Researcher: The target is a bacterial DUF985 domain-containing protein.

Target sequence: MQPAAYWIDHLDLKPHPEGGFYKETYRATENIPVAALPGRFKGARSFSTAIYFLLRSQDKSLFHRIKSDELWHFHAGSTLAIYVLSETGLTIHKLGSRLEEGDRLQVVVPANTWFGAKVVDTNAYTLAGCTVAPGFDFQDFEMATTSQLLNDFPKHHEIIRLLTPA

Starting minibinder sequence: NPIYSKERAEKIRERIEKTEEIFDSDIDFDYQELYMYLKVLMKYYKALIEIKEDYPEPADKALKLFYKVLKKLEKLLKKVQ

Computed backbone of the complex, before any changes:
């Protein structure tokens, strides 16, 4: 198995504001006009975007949300836990190749839900692909605060404190 | 709880310092990435000023870095003009 630095160097990954490393690999040139989008969107969006995303055991992907569904595709490394906070509470998805242990090769995070991630094992990493449709736009990106999530999800204080900036 | 607030402030300080190192490097960012960093830095600043114990030094660092990133964004927007 290649080390995390191999992927960071060869895929030219750079730090992401939420945590981890990424690179946008695809952005559709056609746009969906705002009139054809759900009302929560305030402007046109690309048909879709895709990135590589890498998270090491010492890294965290902090709780954030966007206005589109985000599909996660496992590529390499160890199991990644994706934590999703929604009206039904906390859901934990395992992205990875250990299917007999409940891992999935693909995970969907629905639009408008808070999610964050950490690698399950120590001294490991996860390389994934992430597809967003309608395509990613910074206007949709929102990072959670600890107080906001504790107010809405008081039962889940441990993971919230772990995956928010503070 | 002062111990909890101090731990929160230290975590934010570490994230600000990592972000500062990123912007001291030669990494190129597009306008969407710069906007995301501006949003993140503002969240860090707001979190620090709301903690019961005043943490002026890391809050000042967050603001200085915010304006550095904003300046890079302004340069990018001028190139499109």
């Amino acid at each position: 198995m290649q080390p995390a630095a191999y992927w960071i160097d060869h895929l030219d990954l750079k730090p992401h504001p939420e945590g981890g490393f990424y690179k946008e690999t695809y952005r559709a040139t056609e746009n969906i006009p705002v009139a054809a989008l759900p009302g929560r969107f305030k402007g046109a969006r690309s048909f879709s975007t895709a990135i590589y995303f890498l998270l090491r055991s010492q890294d965290k992907s902090l709780f954030h949300r966007i206005k589109s569904d985000e599909l996660w595709h496992f590529h390499a490394g160890s199991t990644l836990a994706i934590y999703v906070l929604s009206e039904t509470g906390l859901t934990i998805h395992k992205l990875g190749s250990r299917l007999e242990e409940g891992d999935r090769l693909q995970v969907v995070v629905p639009a408008n839900t808070w999610f964050g991630a950490k690698v399950v094992d120590t001294n490991a990493y996860t390389l994934a692909g992430c597809t967003v449709a309608p395509g990613f736009d910074f206007q949709d990106f929102e990072m959670a605060t600890t107080s906001q999530l504790l107010n809405d999800f008081p039962k889940h204080h441990e993971i919230i404190r772990l995956l928010t900036p503070a | 709880n002062p111990i909890y607030s101090k731990e929160r402030a230290e975590k934010i300080r570490e994230r600000i310092e990592k972000t500062e190192e990123i912007f001291d490097s030669d990494i190129d960012f597009d306008y969407q990435e710069l906007y995301m960093y501006l949003k993140v830095l503002m969240k860090y600043y707001k979190a620090l000023i709301e903690i019961k114990e005043d943490y002026p030094e890391p809050a000042d660092k967050a603001l200085k870095l915010f304006y550095k990133v904003l300046k890079k964004l302004e340069k990018l927007l001028k190139k499109v003009q």

Modeller: All structures and binding outcomes here are computed, with no affinity measurements behind them.

Researcher: What does I12→V do in the binder's first helix?

Modeller: It is predicted to improve binding and becomes the baseline. Valine is a carbon shorter but still touches target A166, while binder E50 gains a hydrogen bond to target S147. The local contacts don't explain the benefit.

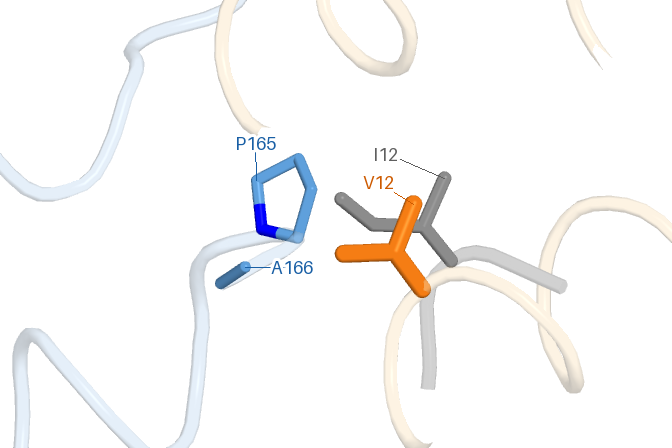
I12→V beside target P165 and A166, with the old side chain gray, the new one orange and target residues blue. Here and below, any dashes link polar atoms that lie close in one sampled model; the description keeps to bonds found in a majority of the models.

Researcher: And I27→K, in the binder's loop?

Modeller: That is predicted to weaken binding, so I27 stays. Isoleucine rests against target K14 and P15, whereas lysine finds no lasting partner. Binder D26 gains a salt bridge to K14, but binder F29 and Y37 lose contacts with this stretch. A flexible, positive side chain probably fits poorly beside the target's own lysine.

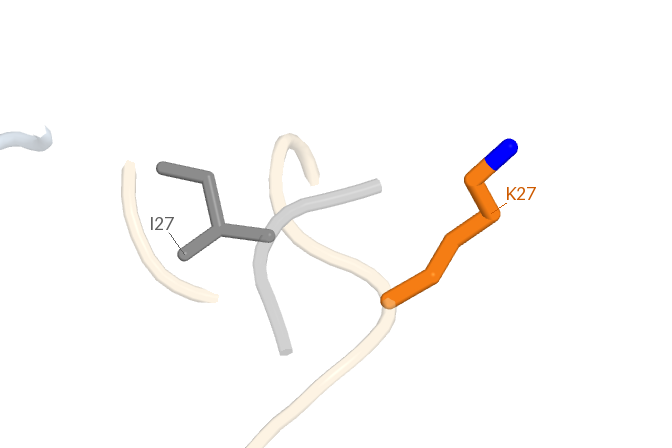
I27→K, with the old binder laid onto the new pose and no target residue near enough to draw.

Researcher: What about K39→I, in the second helix?

Modeller: The mutation is predicted to be neutral and isn't kept. Lysine hydrogen-bonds to the backbone of target F138 and F141, while isoleucine lies against F141. Nonpolar contact may roughly repay the lost bonds.

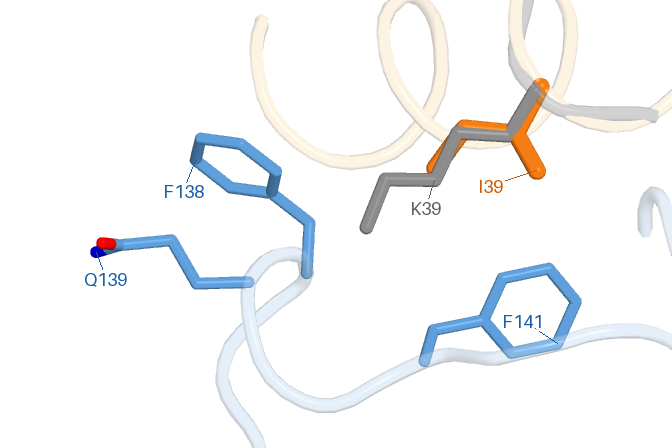
K39→I with target F138, Q139 and F141.

Researcher: How does R15→E, a charge reversal in the first helix, fare?

Modeller: Predicted binding is about the same, and R15 remains. Arginine touches target L62 and P165 and bonds to the backbone of T164 and P165. Glutamate retains only the packing against P165, but binder K11 and V12 now reach that proline too, which may compensate.

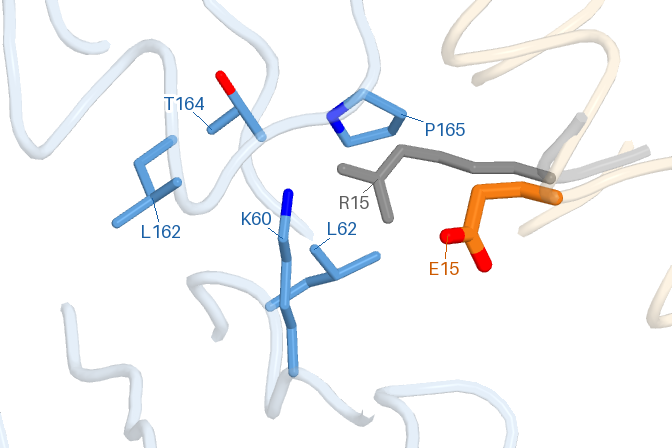
R15→E among target K60, L62, L162, T164 and P165.

Researcher: What happens with Y4→F, near the start of that helix?

Modeller: It is predicted to boost binding and is carried forward. Tyrosine touches and hydrogen-bonds to target R161. Phenylalanine, lacking the hydroxyl, has no persistent target contact in this round. That suggests the bond is dispensable, but leaves the gain unexplained.

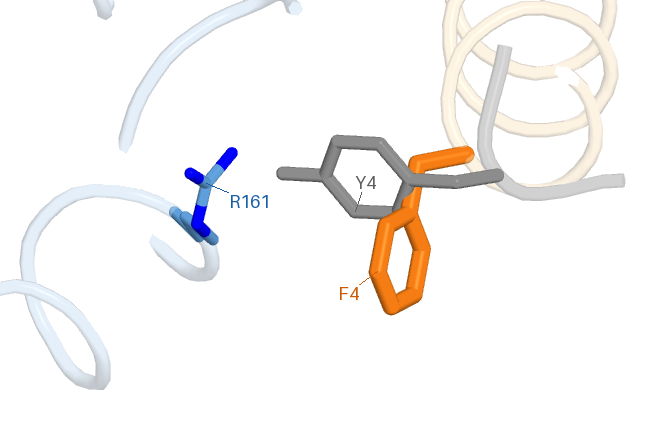
Y4→F near target R161.

Researcher: Back in the loop, what does F29→P do?

Modeller: It is predicted to impair binding severely, so the baseline stands. Phenylalanine lies against target K14, but the proline variant can't be placed reliably on the target, leaving no new contacts to read. Proline removes the aromatic ring and restricts the backbone, so it may distort the loop.

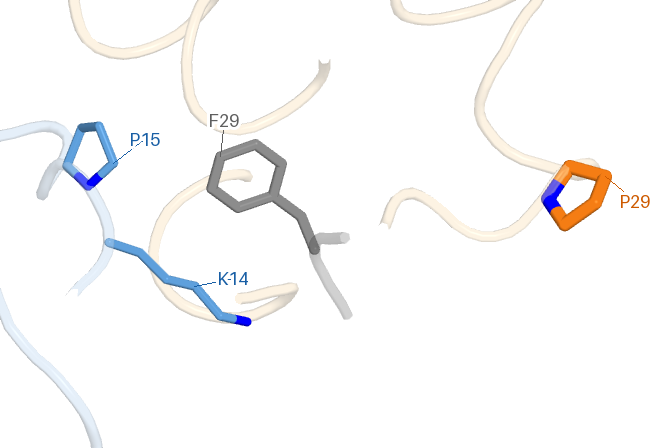
F29→P laid onto the earlier design's pose, with target K14 and P15.

Researcher: And M36→W, in the second helix?

Modeller: This is predicted to be strongly deleterious, and M36 stays. Methionine nestles among target P17, F136, F138 and F141, a nonpolar patch suited to its slim, flexible chain. No dependable binding arrangement emerges with tryptophan, whose rigid rings are plausibly too bulky for the space.

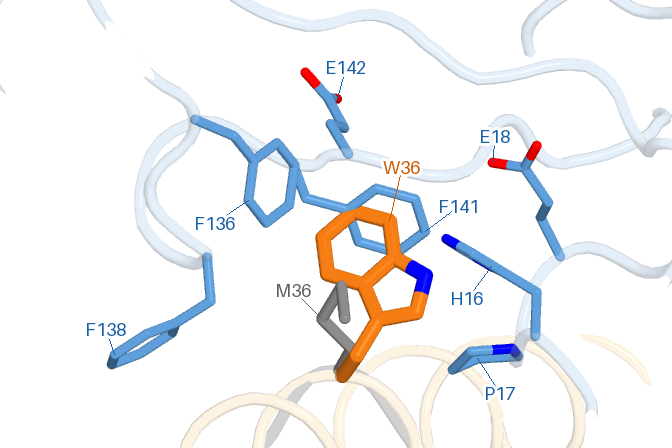
M36→W laid onto the earlier design's pose, with target residues including P17, F136, F138 and F141.

Researcher: What comes of I22→N + Q32→Y, in the first and second helices?

Modeller: Together they are predicted to diminish binding greatly, and neither is kept. Asparagine preserves the contact with target P15 and adds a bond to the H16 backbone. Tyrosine still touches target F138 but loses glutamine's bond to its backbone. Elsewhere, binder T19 gains contact with target P17, while binder E33 loses its bond to target Y22 and binder V12 leaves target A166. The interface may be shifting, but neither mutation can be singled out.

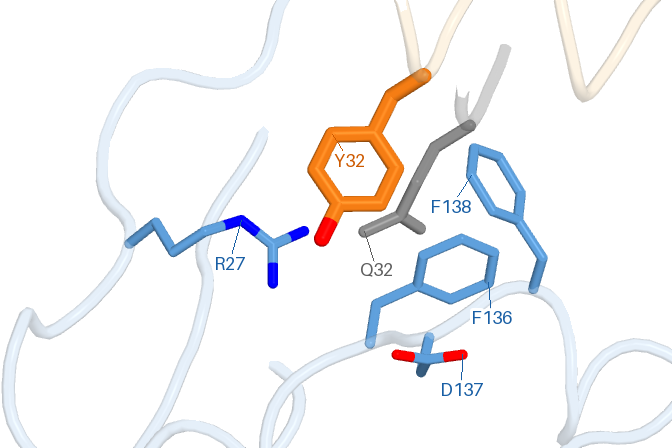
Q32→Y with target R27, F136, D137 and F138.

Researcher: How about K43→V, further along the second helix?

Modeller: It is predicted to strengthen binding and joins the baseline. Valine gives up lysine's bond to the target M143 backbone, keeps contact with M143 and T145, and also reaches target P165. A compact nonpolar group seems to suit this spot, even though binder K39 loses a bond to the target Q139 backbone.

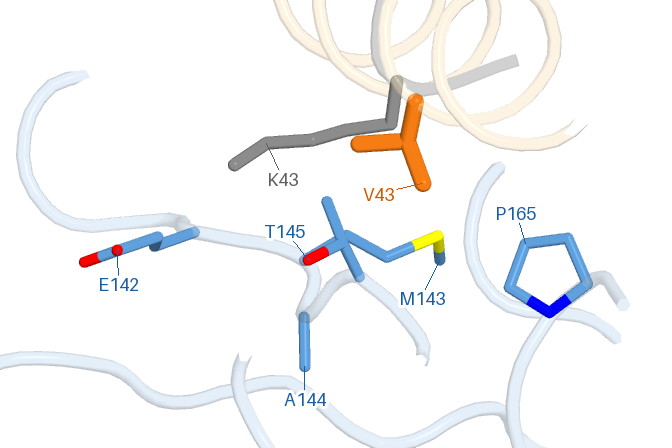
K43→V with target residues including M143, T145 and P165.

Researcher: What does D28→K do in the loop?

Modeller: The change is predicted to be neutral, so the baseline keeps aspartate. Either residue bonds to target K14 through its own backbone, which probably explains why the side chain's charge matters little.

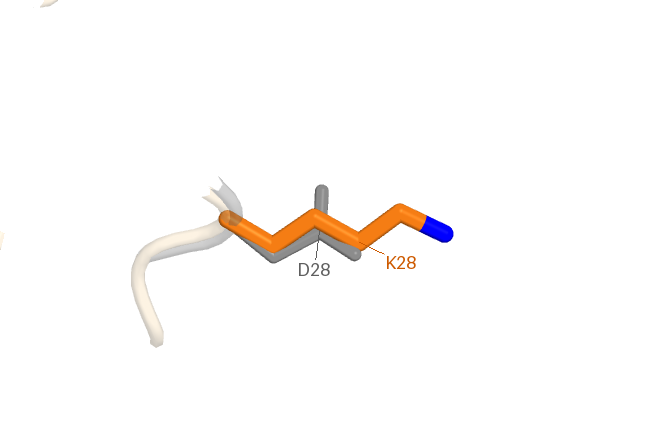
D28→K, with no target residue close enough to show.

Researcher: And D28→P + E50→L, in the loop and second helix?

Modeller: The pair is predicted to weaken binding and is set aside. Proline maintains the backbone bond to target K14, but leucine can't make glutamate's bond to target S147. Binder R15 and V43 also lose contact with target P165, although binder R8 gains bonds to target T146 and R161. A stiffer loop, the loss of a polar side chain, or both could be responsible.

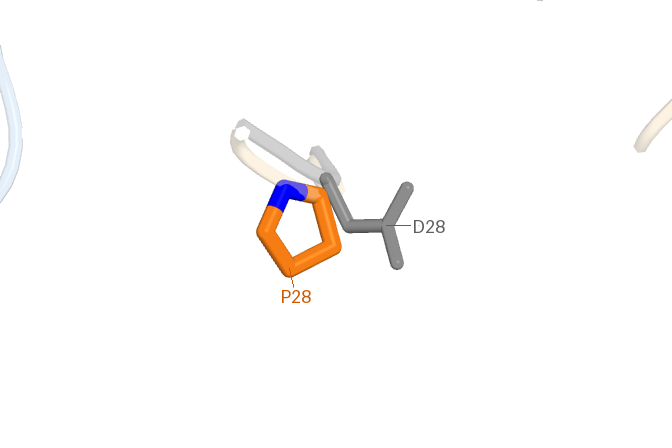
D28→P, with no target residue within drawing range.

Researcher: What about D28→K + A47→E, also in the loop and second helix?

Modeller: This combination is predicted to be beneficial, and both mutations enter the baseline. Position 28 keeps its backbone bond to target K14. Where alanine only grazes target A166, glutamate lies against T145 and A166 and hydrogen-bonds to the T146 side chain and the backbones of T146 and A166. Binder K39 and K46 gain contacts too. Since D28→K alone is neutral, A47→E probably supplies the benefit, its carboxylate reaching polar groups that alanine cannot.

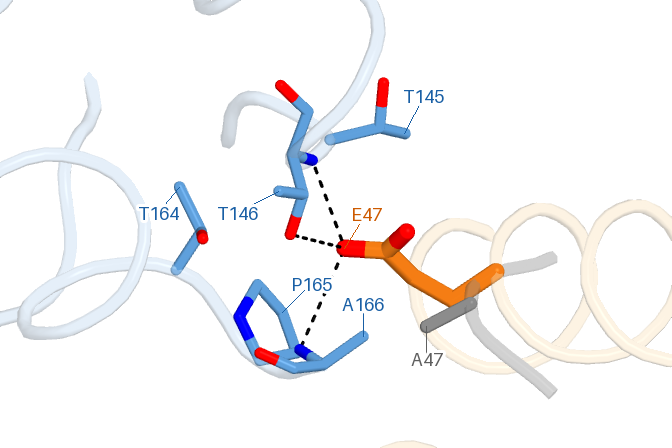
A47→E with target T145, T146, T164, P165 and A166.

Researcher: How does K39→I fare on this baseline?

Modeller: Again it is predicted to leave binding about unchanged, and lysine stays. Isoleucine keeps touching target F141 but forfeits bonds to the backbone of F138, Q139 and F141. Binder M36 loses contact with F141, while binder I3 and F4 gain contacts elsewhere. Both rounds suggest that lysine's bonds are replaceable.

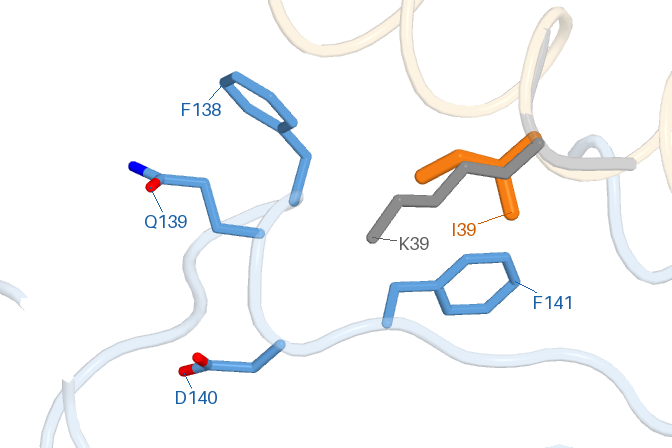
K39→I beside target F138, Q139, D140 and F141.

Researcher: What does F4→E do in the first helix?

Modeller: It is predicted to be neutral, so F4 remains. In this baseline, phenylalanine touches target R161, and glutamate forms a salt bridge there instead. Binder E47 meanwhile loses its bond to the target A166 backbone. That loss, or the cost of stripping water from charged groups, may offset the bridge.

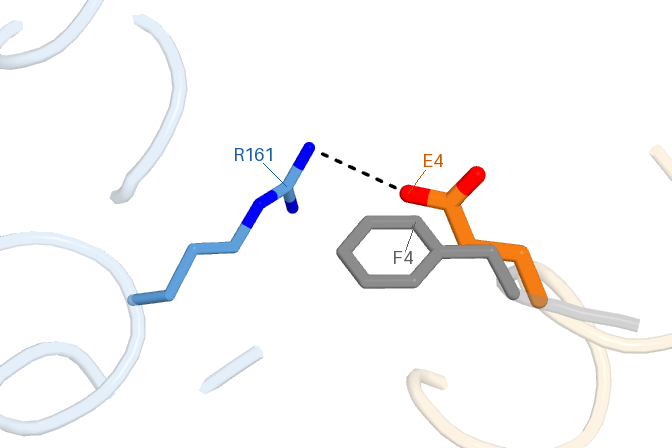
F4→E next to target R161.

Researcher: And E33→V, in the second helix?

Modeller: Predicted binding hardly changes, and the baseline holds. Glutamate forms a salt bridge with target K14 and a hydrogen bond with Y22. Valine loses these but sits against target P17 and Y22, and binder Q32 gains a bond to target D137. Nonpolar contact apparently substitutes for the polar interactions.

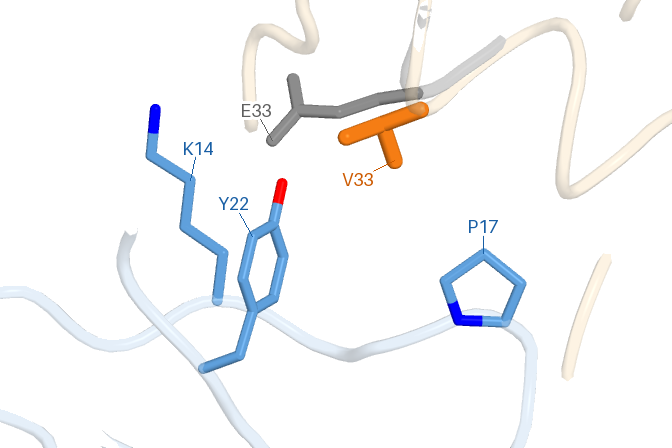
E33→V with target K14, P17 and Y22.

Researcher: Which design is best overall?

Modeller: The one carrying Y4→F + I12→V + D28→K + K43→V + A47→E. It is predicted to bind far better than the start, and its interface is modelled with confidence.

Its sequence: NPIFSKERAEKVRERIEKTEEIFDSDIKFDYQELYMYLKVLMVYYKELIEIKEDYPEPADKALKLFYKVLKKLEKLLKKVQ

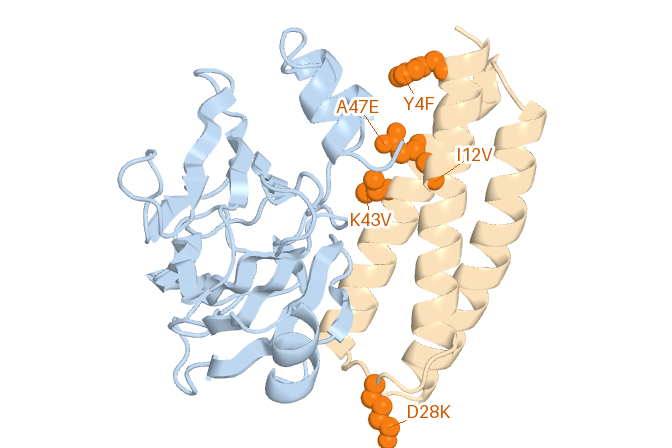
The whole final complex, with the target pale blue, the binder pale orange and side chains that differ from the start as orange spheres.

Researcher: So what does this target want from a binder?

Modeller: The predictions favor a second helix that covers the target's nonpolar surface and has polar groups toward either end. Flexible methionine at binder position 36 fits among target P17, F136, F138 and F141. Compact valines at binder 40 and 43 extend that cover over target M143, though position 40 is untested. Glutamate at binder 47 appears to anchor the helix to target T146 and A166. In the binder's loop, hydrophobic I27 and aromatic F29 are favored beside target K14. In the first helix, valine is preferred to isoleucine at 12 and phenylalanine to tyrosine at 4, for reasons the contacts leave unclear.

Binder positions 15, 28, 33 and 39 each tolerate a very different side chain, and an added salt bridge at 4 brings no predicted gain. The predictions argue against lysine at 27 and, most strongly, proline at 29 or tryptophan at 36. They also disfavor D28→P + E50→L and especially I22→N + Q32→Y, though those warnings apply only to the pairs.